Researcher: How does a small protein grip a surface that mixes positive and negative charges with only scattered greasy patches? That is the problem at this site on maleylacetoacetate isomerase, and the binder is a helical miniprotein of 93 residues.

Target: MSATVARLIKPVLYGYYRSSCSWRVRIAFALKGIEYEQKPINLIKDGGQQLTDQFKAINPMQQVPAVSIDGITLSQSLAIIQYIEETRPEPRLLPADPMQRAHVRIICDIIASGIQPLQNLYVLQKIGEDKVQWAQHFINRGFQALEPVLKETAGKYCVGDEISMADICLVPQVYNADRFKVDMTQYPTIRRLNQTLVEIEAFKASHPSRQPDTPDDLRL

Starting binder: MSLEDLDLTDEQRAFLEGNREERKAQAREDLEKDPKNEEARFLLAASFALEVYEDIMKKGGSEEAFRAYMDEEIEQRELDGLNTSGAERVLGR

In silico complex, binder last:
């Protein structure tokens, strides 16, 4: 299949409505105005649908998100988003200026490498009874670093006045922080940024309450 | 789980036995107008639970597997600060 024909095929997101990493990809698609199909992978039902041989063939890590796009299959939310950025460049999610772009990536890496993986369902299941305290501890540790970084980079959004991949990572991580009852009064810059971002249509439309696999009683 | 296991009015039973998509749309509309409409939320939770139950039983599961899933769903919703009232009522709580 040629690259040109492959780009006419609608992307497919293998995701889960409550997954913060899946939400990052939904935000990116929404900000880019890209229509896509969703194939839900329920992480609780059937002992975890991500654990089937069928899904392992799609993503050996057995994690969401995964994306079928342009005739290839990608995993890892930041890799997926950067592929989308490189192949569908407008509107930008990474600043043209290399210094601003580095700050975007610093914020993304703090969240995607230093905070969120410690709240993965698999990790929380291994921890067991202490999972809430575990999640709170590592979210607070990460936010204590992230807050002063954002104080220096933020304008209207995480880095200056244009939405970027940093904002795409931040909003789902604040949702996780609220999930685990983290005291957000300690992080006024993070709170202000999140309050601004959650009102934007792309963030609303991609919200966990508005997805095909959202339980009917939770759907907005 | 069967509809007989739920404490339903005749109207609620007719809702769940009828055209599911049309009735889900109406209940969702009712929640949009009044987010505190607990009966509409319960009907949507019951509809969701019946779909999950049917799927689990079709795949050779059990009542215990269904209740375990619903318990985990409720626990995850509590962690997310999401509504649990309809789902808890489905389990008789």
């Amino acid at each position: 299949m040629s690259a040109t024909v492959a780009r006419l095929i609608k992307p497919v997101l293998y995701g889960y409505y409550r997954s913060s990493c899946s939400w990052r990809v939904r935000i990116a698609f929404a900000l880019k105005g890209i229509e896509y199909e969703q194939k839900p992978i329920n992480l609780i039902k059937d002992g975890g649908q991500q654990l089937t041989d069928q899904f392992k063939a799609i993503n050996p890590m057995q994690q969401v998100p995964a994306v079928s796009i342009d005739g290839i299959t990608l995993s890892q939310s930041l890799a997926i988003i950067q592929y989308i950025e490189e192949t569908r460049p407008e509107p930008r999610l990474l600043p043209a200026d290399p210094m601003q772009r580095a700050h975007v990536r610093i914020i993304c890496d703090i969240i995607a490498s230093g905070i969120q993986p410690l709240q993965n369902l698999y990790v929380l299941q291994k921890i067991g009874e202490d999972k809430v305290q575990w999640a709170q501890h590592f979210i607070n540790r990460g936010f204590q670093a992230l807050e002063p970084v954002l104080k220096e980079t933020a304008g209207k959004y995480c880095v200056g006045d244009e939405i970027s991949m940093a904002d795409i990572c931040l909003v789902p991580q604040v949702y996780n922080a609220d999930r685990f009852k983290v005291d957000m009064t300690q992080y006024p810059t993070i709170r202000r940024l999140n309050q601004t971002l959650v009102e934007i249509e792309a963030f609303k439309a991609s919200h966990p309450s508005r997805q095909p696999d959202t339980p009917d009683d939770l759907r907005l | 789980m069967s509809l007989e296991d739920l404490d339903l009015t005749d109207e609620q039973r007719a809702f769940l036995e009828g055209n599911r998509e049309e009735r889900k749309a109406q209940a969702r509309e009712d929640l949009e107008k009044d987010p505190k409409n607990e009966e509409a939320r319960f009907l949507l939770a019951a509809s969701f639970a019946l779909e999950v139950y049917e799927d689990i039983m079709k795949k050779g599961g059990s009542e215990e597997a269904f209740r375990a899933y619903m318990d985990e769903e409720i626990e995850q919703r509590e962690l997310d600060g999401l509504n649990t009232s309809g789902a808890e009522r489905v389990l008789g709580r």

Modeller: The target offers basic Arg18 and Arg179, acidic Asp216 and Asp217, and nonpolar Ile44, Phe180 and Leu218. Every structure and binding effect here is computed, and however plausible, none is measured. Each variant is compared with the reference, the best design so far.

Researcher: Take Arg28→Gly/Arg41→Val/Glu72→Tyr/Asp80→Glu. In the binder, Arg28 pairs with target Asp216, Arg41 hydrogen-bonds to target Asp217's backbone, Glu72 touches target Ile44, and Asp80 bridges target Arg18 and Arg179.

Modeller: The variant is predicted to bind worse and cannot be placed reliably on the target. Lost polar contacts or a helix loosened by glycine could contribute, but no single replacement can be blamed.

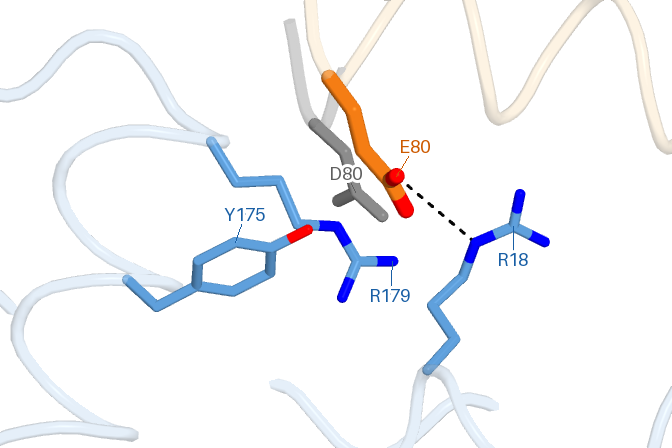
Asp80→Glu near target Arg18, Tyr175 and Arg179, with the old side chain gray, the new one orange and target residues blue. Only one of the repeated predictions is pictured each time, with dashes for its possible hydrogen bonds; the text counts only contacts that most of the models share.

Researcher: What about Gln76→Glu? This helix 4 glutamine touches target Ile44 and hydrogen-bonds to target Arg179 and, through backbone, Arg18.

Modeller: The modelled interface deteriorates. Glutamate forms a salt bridge with target Arg179 but loses Ile44. In this setting, the ion pair may not repay the cost of stripping water from a charge.

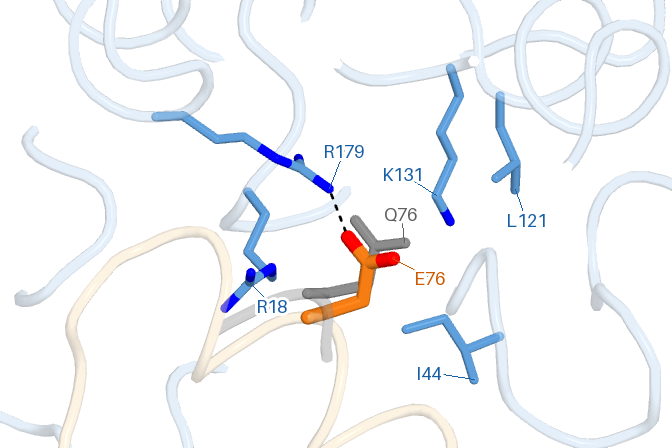
Gln76→Glu with target Arg18, Ile44 and Arg179.

Researcher: And Arg28→Gln alone? In helix 2, the arginine pairs with target Asp216 while lying against target Arg219.

Modeller: The prediction is essentially unchanged, so the reference stays. Glutamine only grazes those residues. Losing an attraction and a repulsion together may cancel out.

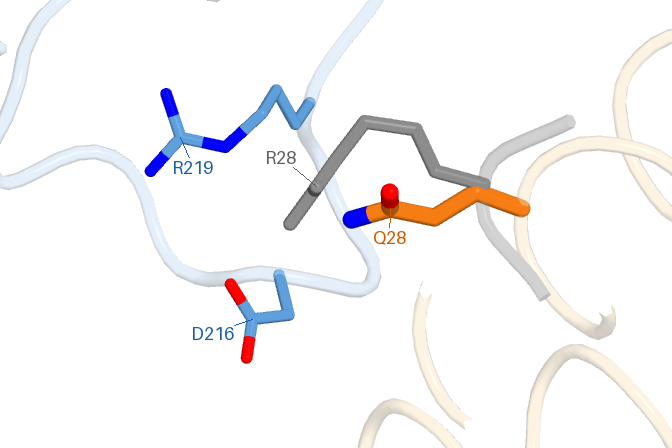
Arg28→Gln with target Asp216 and Arg219.

Researcher: Leu82→Ala shortens a loop residue resting on target Leu218.

Modeller: This is expected to be a stronger binder, and becomes the reference. Alanine still reaches target Leu218, so perhaps a methyl group suffices and leucine crowds the spot.

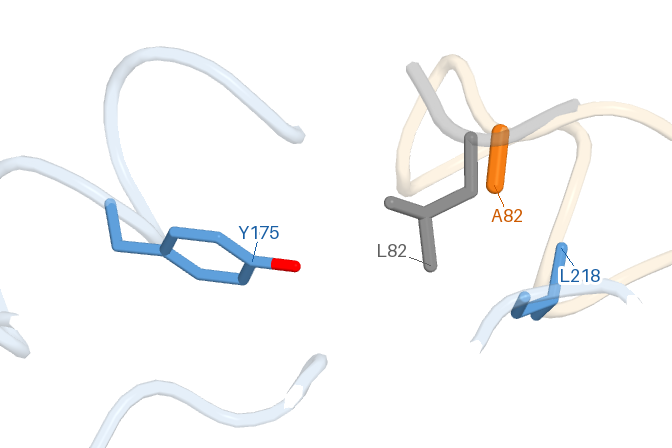
Leu82→Ala with target Tyr175 and Leu218.

Researcher: Phe66→Tyr adds a hydroxyl to a helix 4 residue with no lasting target contact.

Modeller: The modelled interface improves, and the replacement is carried forward. Tyrosine does not engage the target either. Elsewhere, binder Glu73 gains target Ile44, binder Gln76 gains a backbone hydrogen bond with target Arg179, and some like-charge encounters fade while another appears. Any benefit is probably indirect, through how the helices settle.

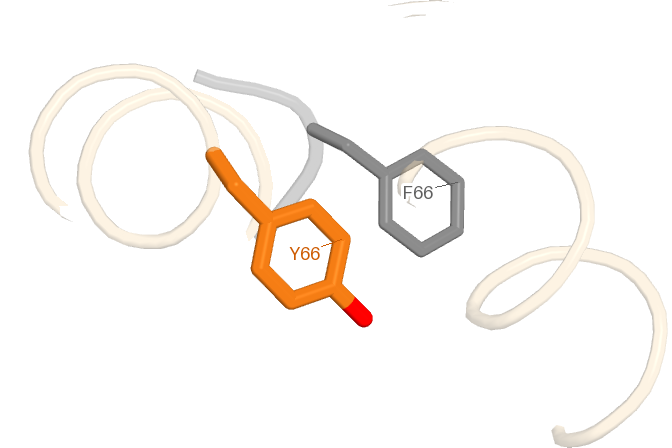
Phe66→Tyr, with no target residue near enough to draw.

Researcher: How does Gln76→Glu fare on this reference? The glutamine now touches target Arg18 and hydrogen-bonds to target Arg179.

Modeller: The calculation has no real preference, and glutamine stays. Glutamate again pairs with target Arg179, while binder Glu73 loses a salt bridge to target Arg18 and binder Leu44 leaves target Asp216. Gains and losses may balance.

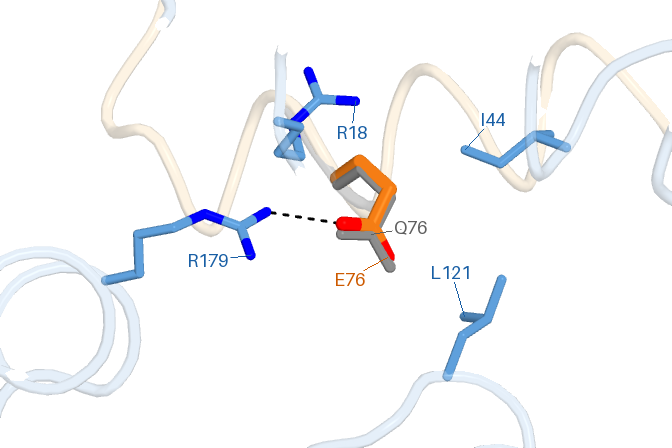
Gln76→Glu with target Arg18 and Arg179.

Researcher: Next is Ser62→Thr, in a loop that makes no persistent contact with the target.

Modeller: Predicted binding holds level, and serine is retained. Threonine also stays clear of the target, which probably explains the indifference, although binder Glu73 slips off target Ile44.

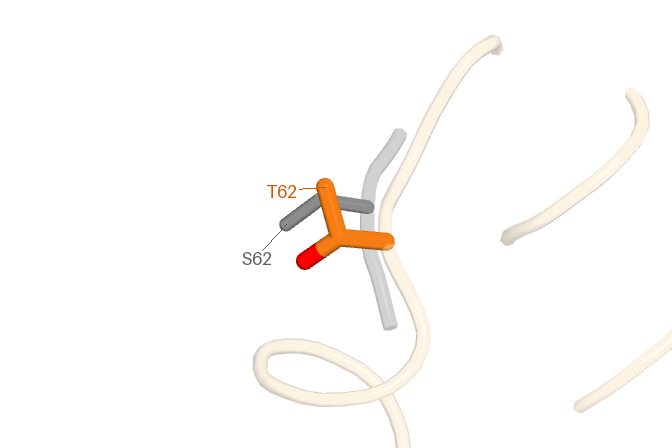
Ser62→Thr, with no target residue close enough to show.

Researcher: Consider Arg28→Leu/Leu44→Gly/Tyr69→Ala/Glu72→Tyr. Binder Arg28 and Leu44 lie against the target's stretch around Asp216, while Tyr69 and Glu72 cover target Ile44, the tyrosine also reaching target Lys45.

Modeller: The calculation strongly disfavors it and finds no dependable binding arrangement. Shrinking binder Leu44 and Tyr69 plausibly removes packing on both sides of the site, though their effects are not separated from the others.

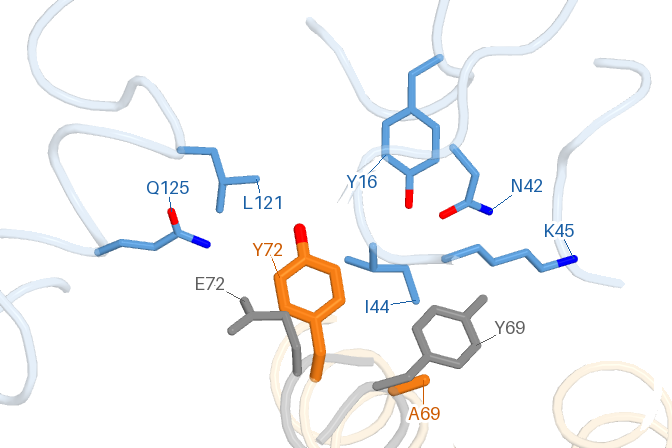
Glu72→Tyr and Tyr69→Ala with target Asn42, Ile44 and Lys45.

Researcher: Asp55→Tyr changes a helix 3 residue that forms a salt bridge with target Lys45.

Modeller: It is expected to bind about as well, and is not kept. Tyrosine lies against target Lys45 and Asp46 and hydrogen-bonds to the latter, apparently a fair exchange for the ion pair.

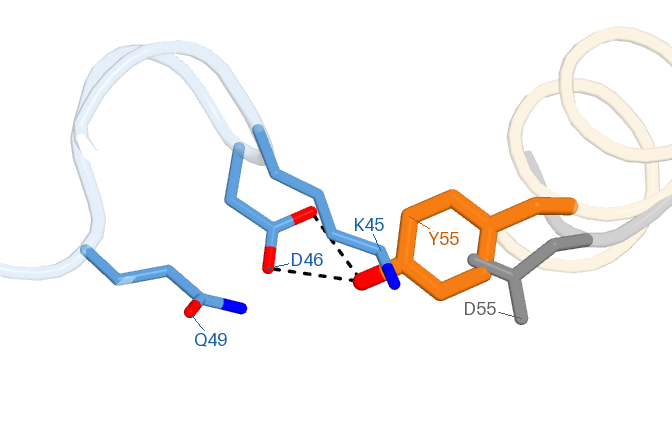
Asp55→Tyr with target Lys45, Asp46 and Gln49.

Researcher: Now Ser2→Asp/Val52→Ala/Ala65→Gln/Gln76→Glu. Of the old residues, only Gln76 steadily meets the target, at Arg18 and Arg179.

Modeller: This variant is predicted to bind better and takes over as the reference. Glu76 now forms salt bridges with both target arginines and touches target Ile44, though binder Asp55 and Glu73 lose salt bridges. The other new residues stay off the target. Since glutamate alone brings no gain, they may help position it or contribute independently; the credit belongs to the set.

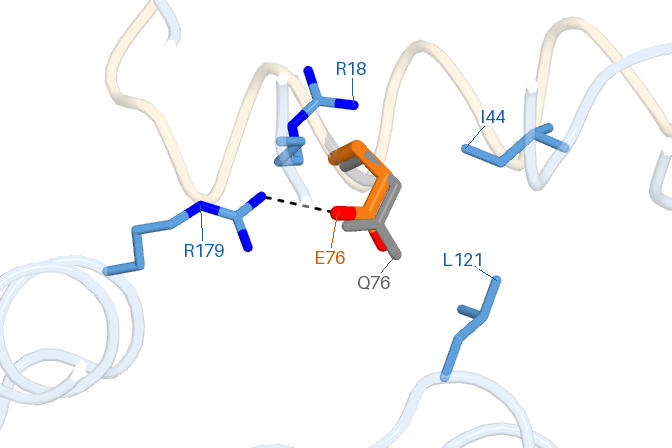
Gln76→Glu with target Arg18, Ile44, Leu121 and Arg179.

Researcher: What happens with Ala45→Lys/Phe48→Tyr/Glu76→Ala/Asp80→Gly? Binder Ala45 touches target Asp217, Phe48 rests on target Pro215, and both acids bridge target Arg18 and Arg179.

Modeller: The modelled interface deteriorates sharply, and the binder shifts position. The new lysine and tyrosine keep their predecessors' partners, but Ala76 and Gly80 make only backbone hydrogen bonds with target Arg179. Losing the carboxylates is the likeliest cause, even with binder Glu73 picking up target Arg18.

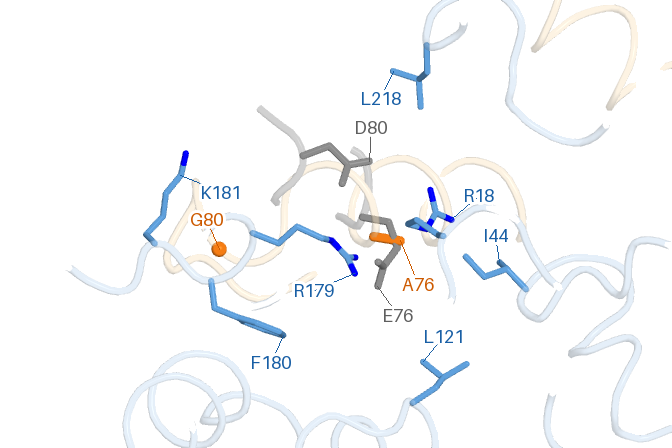
Glu76→Ala and Asp80→Gly with target Arg18, Ile44 and Arg179.

Researcher: Then Arg77→Ser. This helix 4 arginine pairs with target Asp217 and lies along target Leu218, close to the like charge of target Arg18.

Modeller: A much weaker binder is expected. Serine hydrogen-bonds to target Arg18 but reaches neither Asp217 nor Leu218, and binder Leu44 and Glu73 lose some packing. Arginine's reach and charge appear to be worth far more than the nearby repulsion costs.

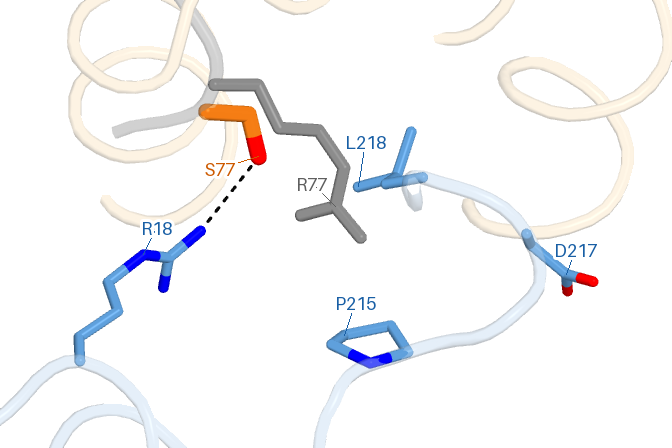
Arg77→Ser with target Arg18, Asp217 and Leu218.

Researcher: Glu73→Arg/Glu76→Leu/Leu79→Val/Asp80→Asn all fall in helix 4. Glu73 touches target Ile44, Leu79 meets target Arg179 and Phe180, and the other acids pair with target Arg18 and Arg179.

Modeller: Predicted binding is far worse, with no trustworthy placement. Removing acids and adding an arginine opposite a basic patch probably spoils the charge match, although the shorter valine may contribute.

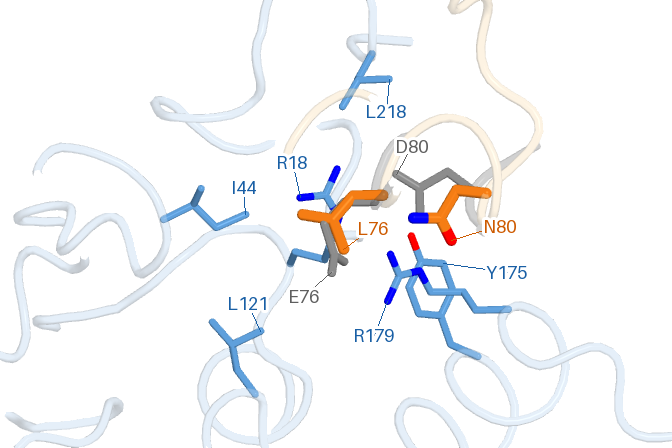
Asp80→Asn and Glu76→Leu laid onto the reference's pose, with target Arg18, Ile44 and Arg179.

Researcher: Glu75→Gln neutralizes the helix 4 partner of target Lys131.

Modeller: The calculation rates them about equally, so glutamate remains. Glutamine hydrogen-bonds to the same lysine, suggesting that a polar partner is enough. Binder Arg28 also loses its salt bridge to target Asp216, at no evident cost.

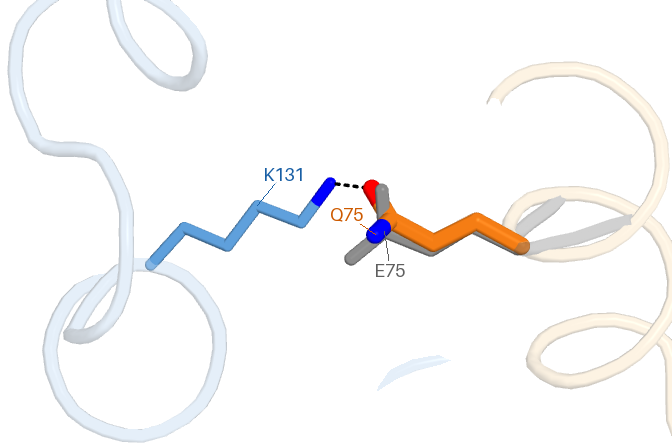
Glu75→Gln with target Lys131.

Researcher: What of Arg77→Val, a nonpolar side chain where arginine meets target Asp217 and Leu218?

Modeller: It is heavily disfavored by the calculation. Valine keeps the contact with target Leu218 but cannot pair with Asp217, and binder Leu44 again leaves target Asp216. Serine and valine both forfeit the salt bridge, which points to that as the feature that matters.

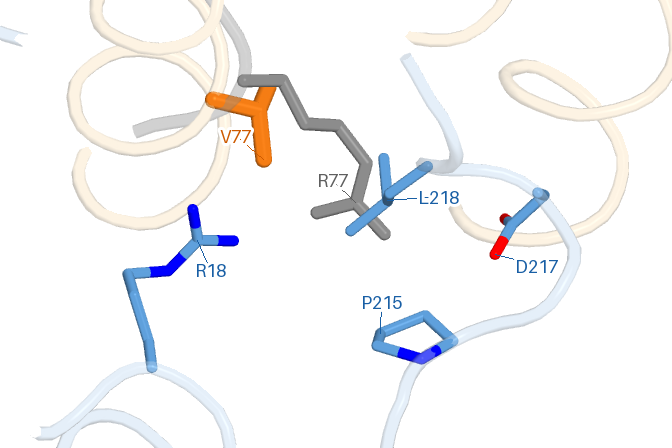
Arg77→Val with target Arg18, Asp217 and Leu218.

Researcher: Take Leu44→Tyr/Phe48→Met/Glu72→Lys/Leu79→Tyr. In that order, the old residues touch target Asp216 and Asp217, Pro215, Ile44, and Arg179 and Phe180.

Modeller: The modelled interface deteriorates greatly. Both tyrosines widen their contacts, Tyr44 to target Pro215 and Tyr79 to target Val132. However, Met48 loses the proline, Lys72 only brushes target Ile44, and binder Lys24 loses its salt bridge with target Asp216. The added bulk may disturb the fit, but no replacement is isolated.

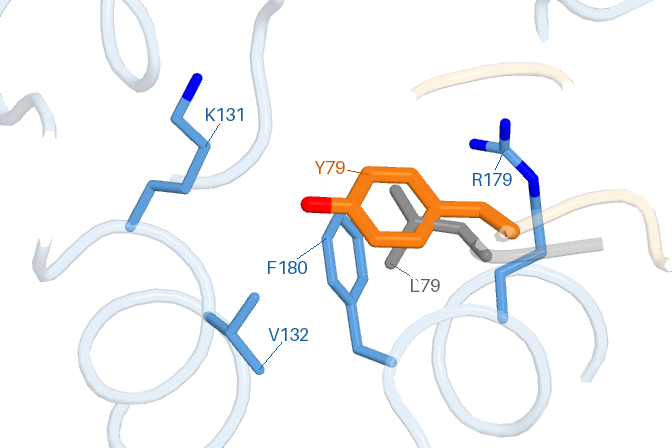
Leu79→Tyr with target Val132, Arg179 and Phe180.

Researcher: Ala45→Asn alters a small helix 3 residue that sits against target Asp217.

Modeller: Expected binding hardly moves, and alanine stays. Asparagine keeps the contact and adds a hydrogen bond to target Asp217, which may simply stand in for one to water.

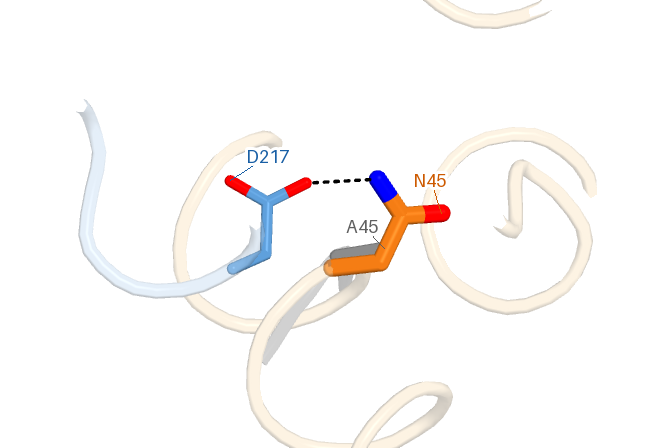
Ala45→Asn with target Asp217.

Researcher: And Arg28→Glu/Leu44→Asp/Glu76→Phe/Arg77→Met? Binder Arg28 pairs with target Asp216, Leu44 covers target Asp216 and Asp217, Glu76 bridges target Arg18 and Arg179, and Arg77 pairs with target Asp217.

Modeller: It is predicted to bind much worse, and no convincing complex emerges. The new acids would face target acids, while phenylalanine and methionine cannot form salt bridges. Repulsion and lost pairing probably combine.

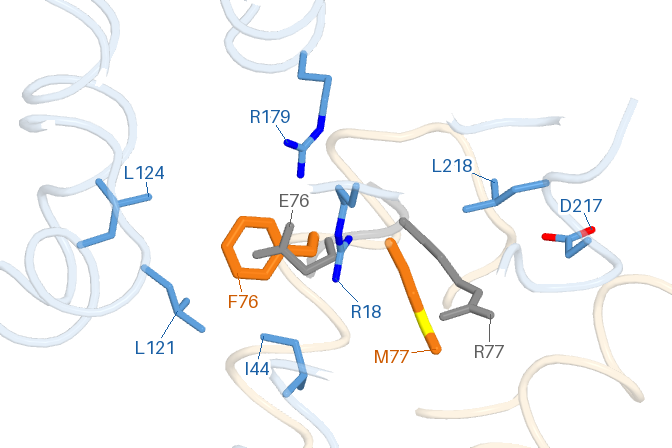
Glu76→Phe and Arg77→Met with target Arg18, Arg179, Asp217 and Leu218.

Researcher: Which design comes out best overall?

Modeller: The one carrying Ser2→Asp/Val52→Ala/Ala65→Gln/Phe66→Tyr/Gln76→Glu/Leu82→Ala. It is predicted to bind far better than the start, and its modelled interface is confident.

Final binder: MDLEDLDLTDEQRAFLEGNREERKAQAREDLEKDPKNEEARFLLAASFALEAYEDIMKKGGSEEQYRAYMDEEIEERELDGANTSGAERVLGR

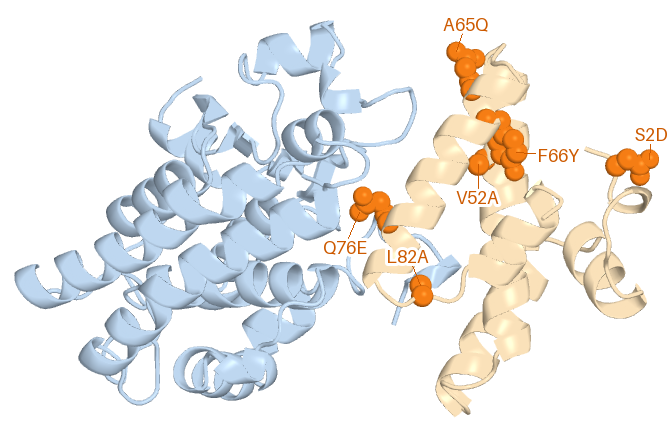
The final complex, with the target pale blue, the binder pale orange and side chains that differ from the start as orange spheres.

Researcher: So what does this target want from a binder?

Modeller: The predictions favor matched charges along helix 4. The clearest case is binder Arg77, long and positive, reaching target Asp217 and lying along Leu218. Beside it, acids at binder positions 76 and 80 meet target Arg18 and Arg179, though glutamate at 76 is favored only alongside other replacements.

Around that center, the favored design sets binder Leu44 against target Asp216 and Asp217, Phe48 on target Pro215, Tyr69 on target Ile44 and Lys45, and Leu79 on target Phe180. The evidence for these comes only from combined replacements. Alanine is preferred to leucine at binder position 82, and tyrosine to phenylalanine at 66, away from the target. Binder positions 28, 45, 55 and 75 each tolerate another side chain capable of hydrogen bonding, without predicted gain.

The calculation argues against a short, uncharged residue at 77 and, less directly, against removing the acids at 76 and 80 together, facing the target's aspartates with more acids, or remodelling several packing residues at once.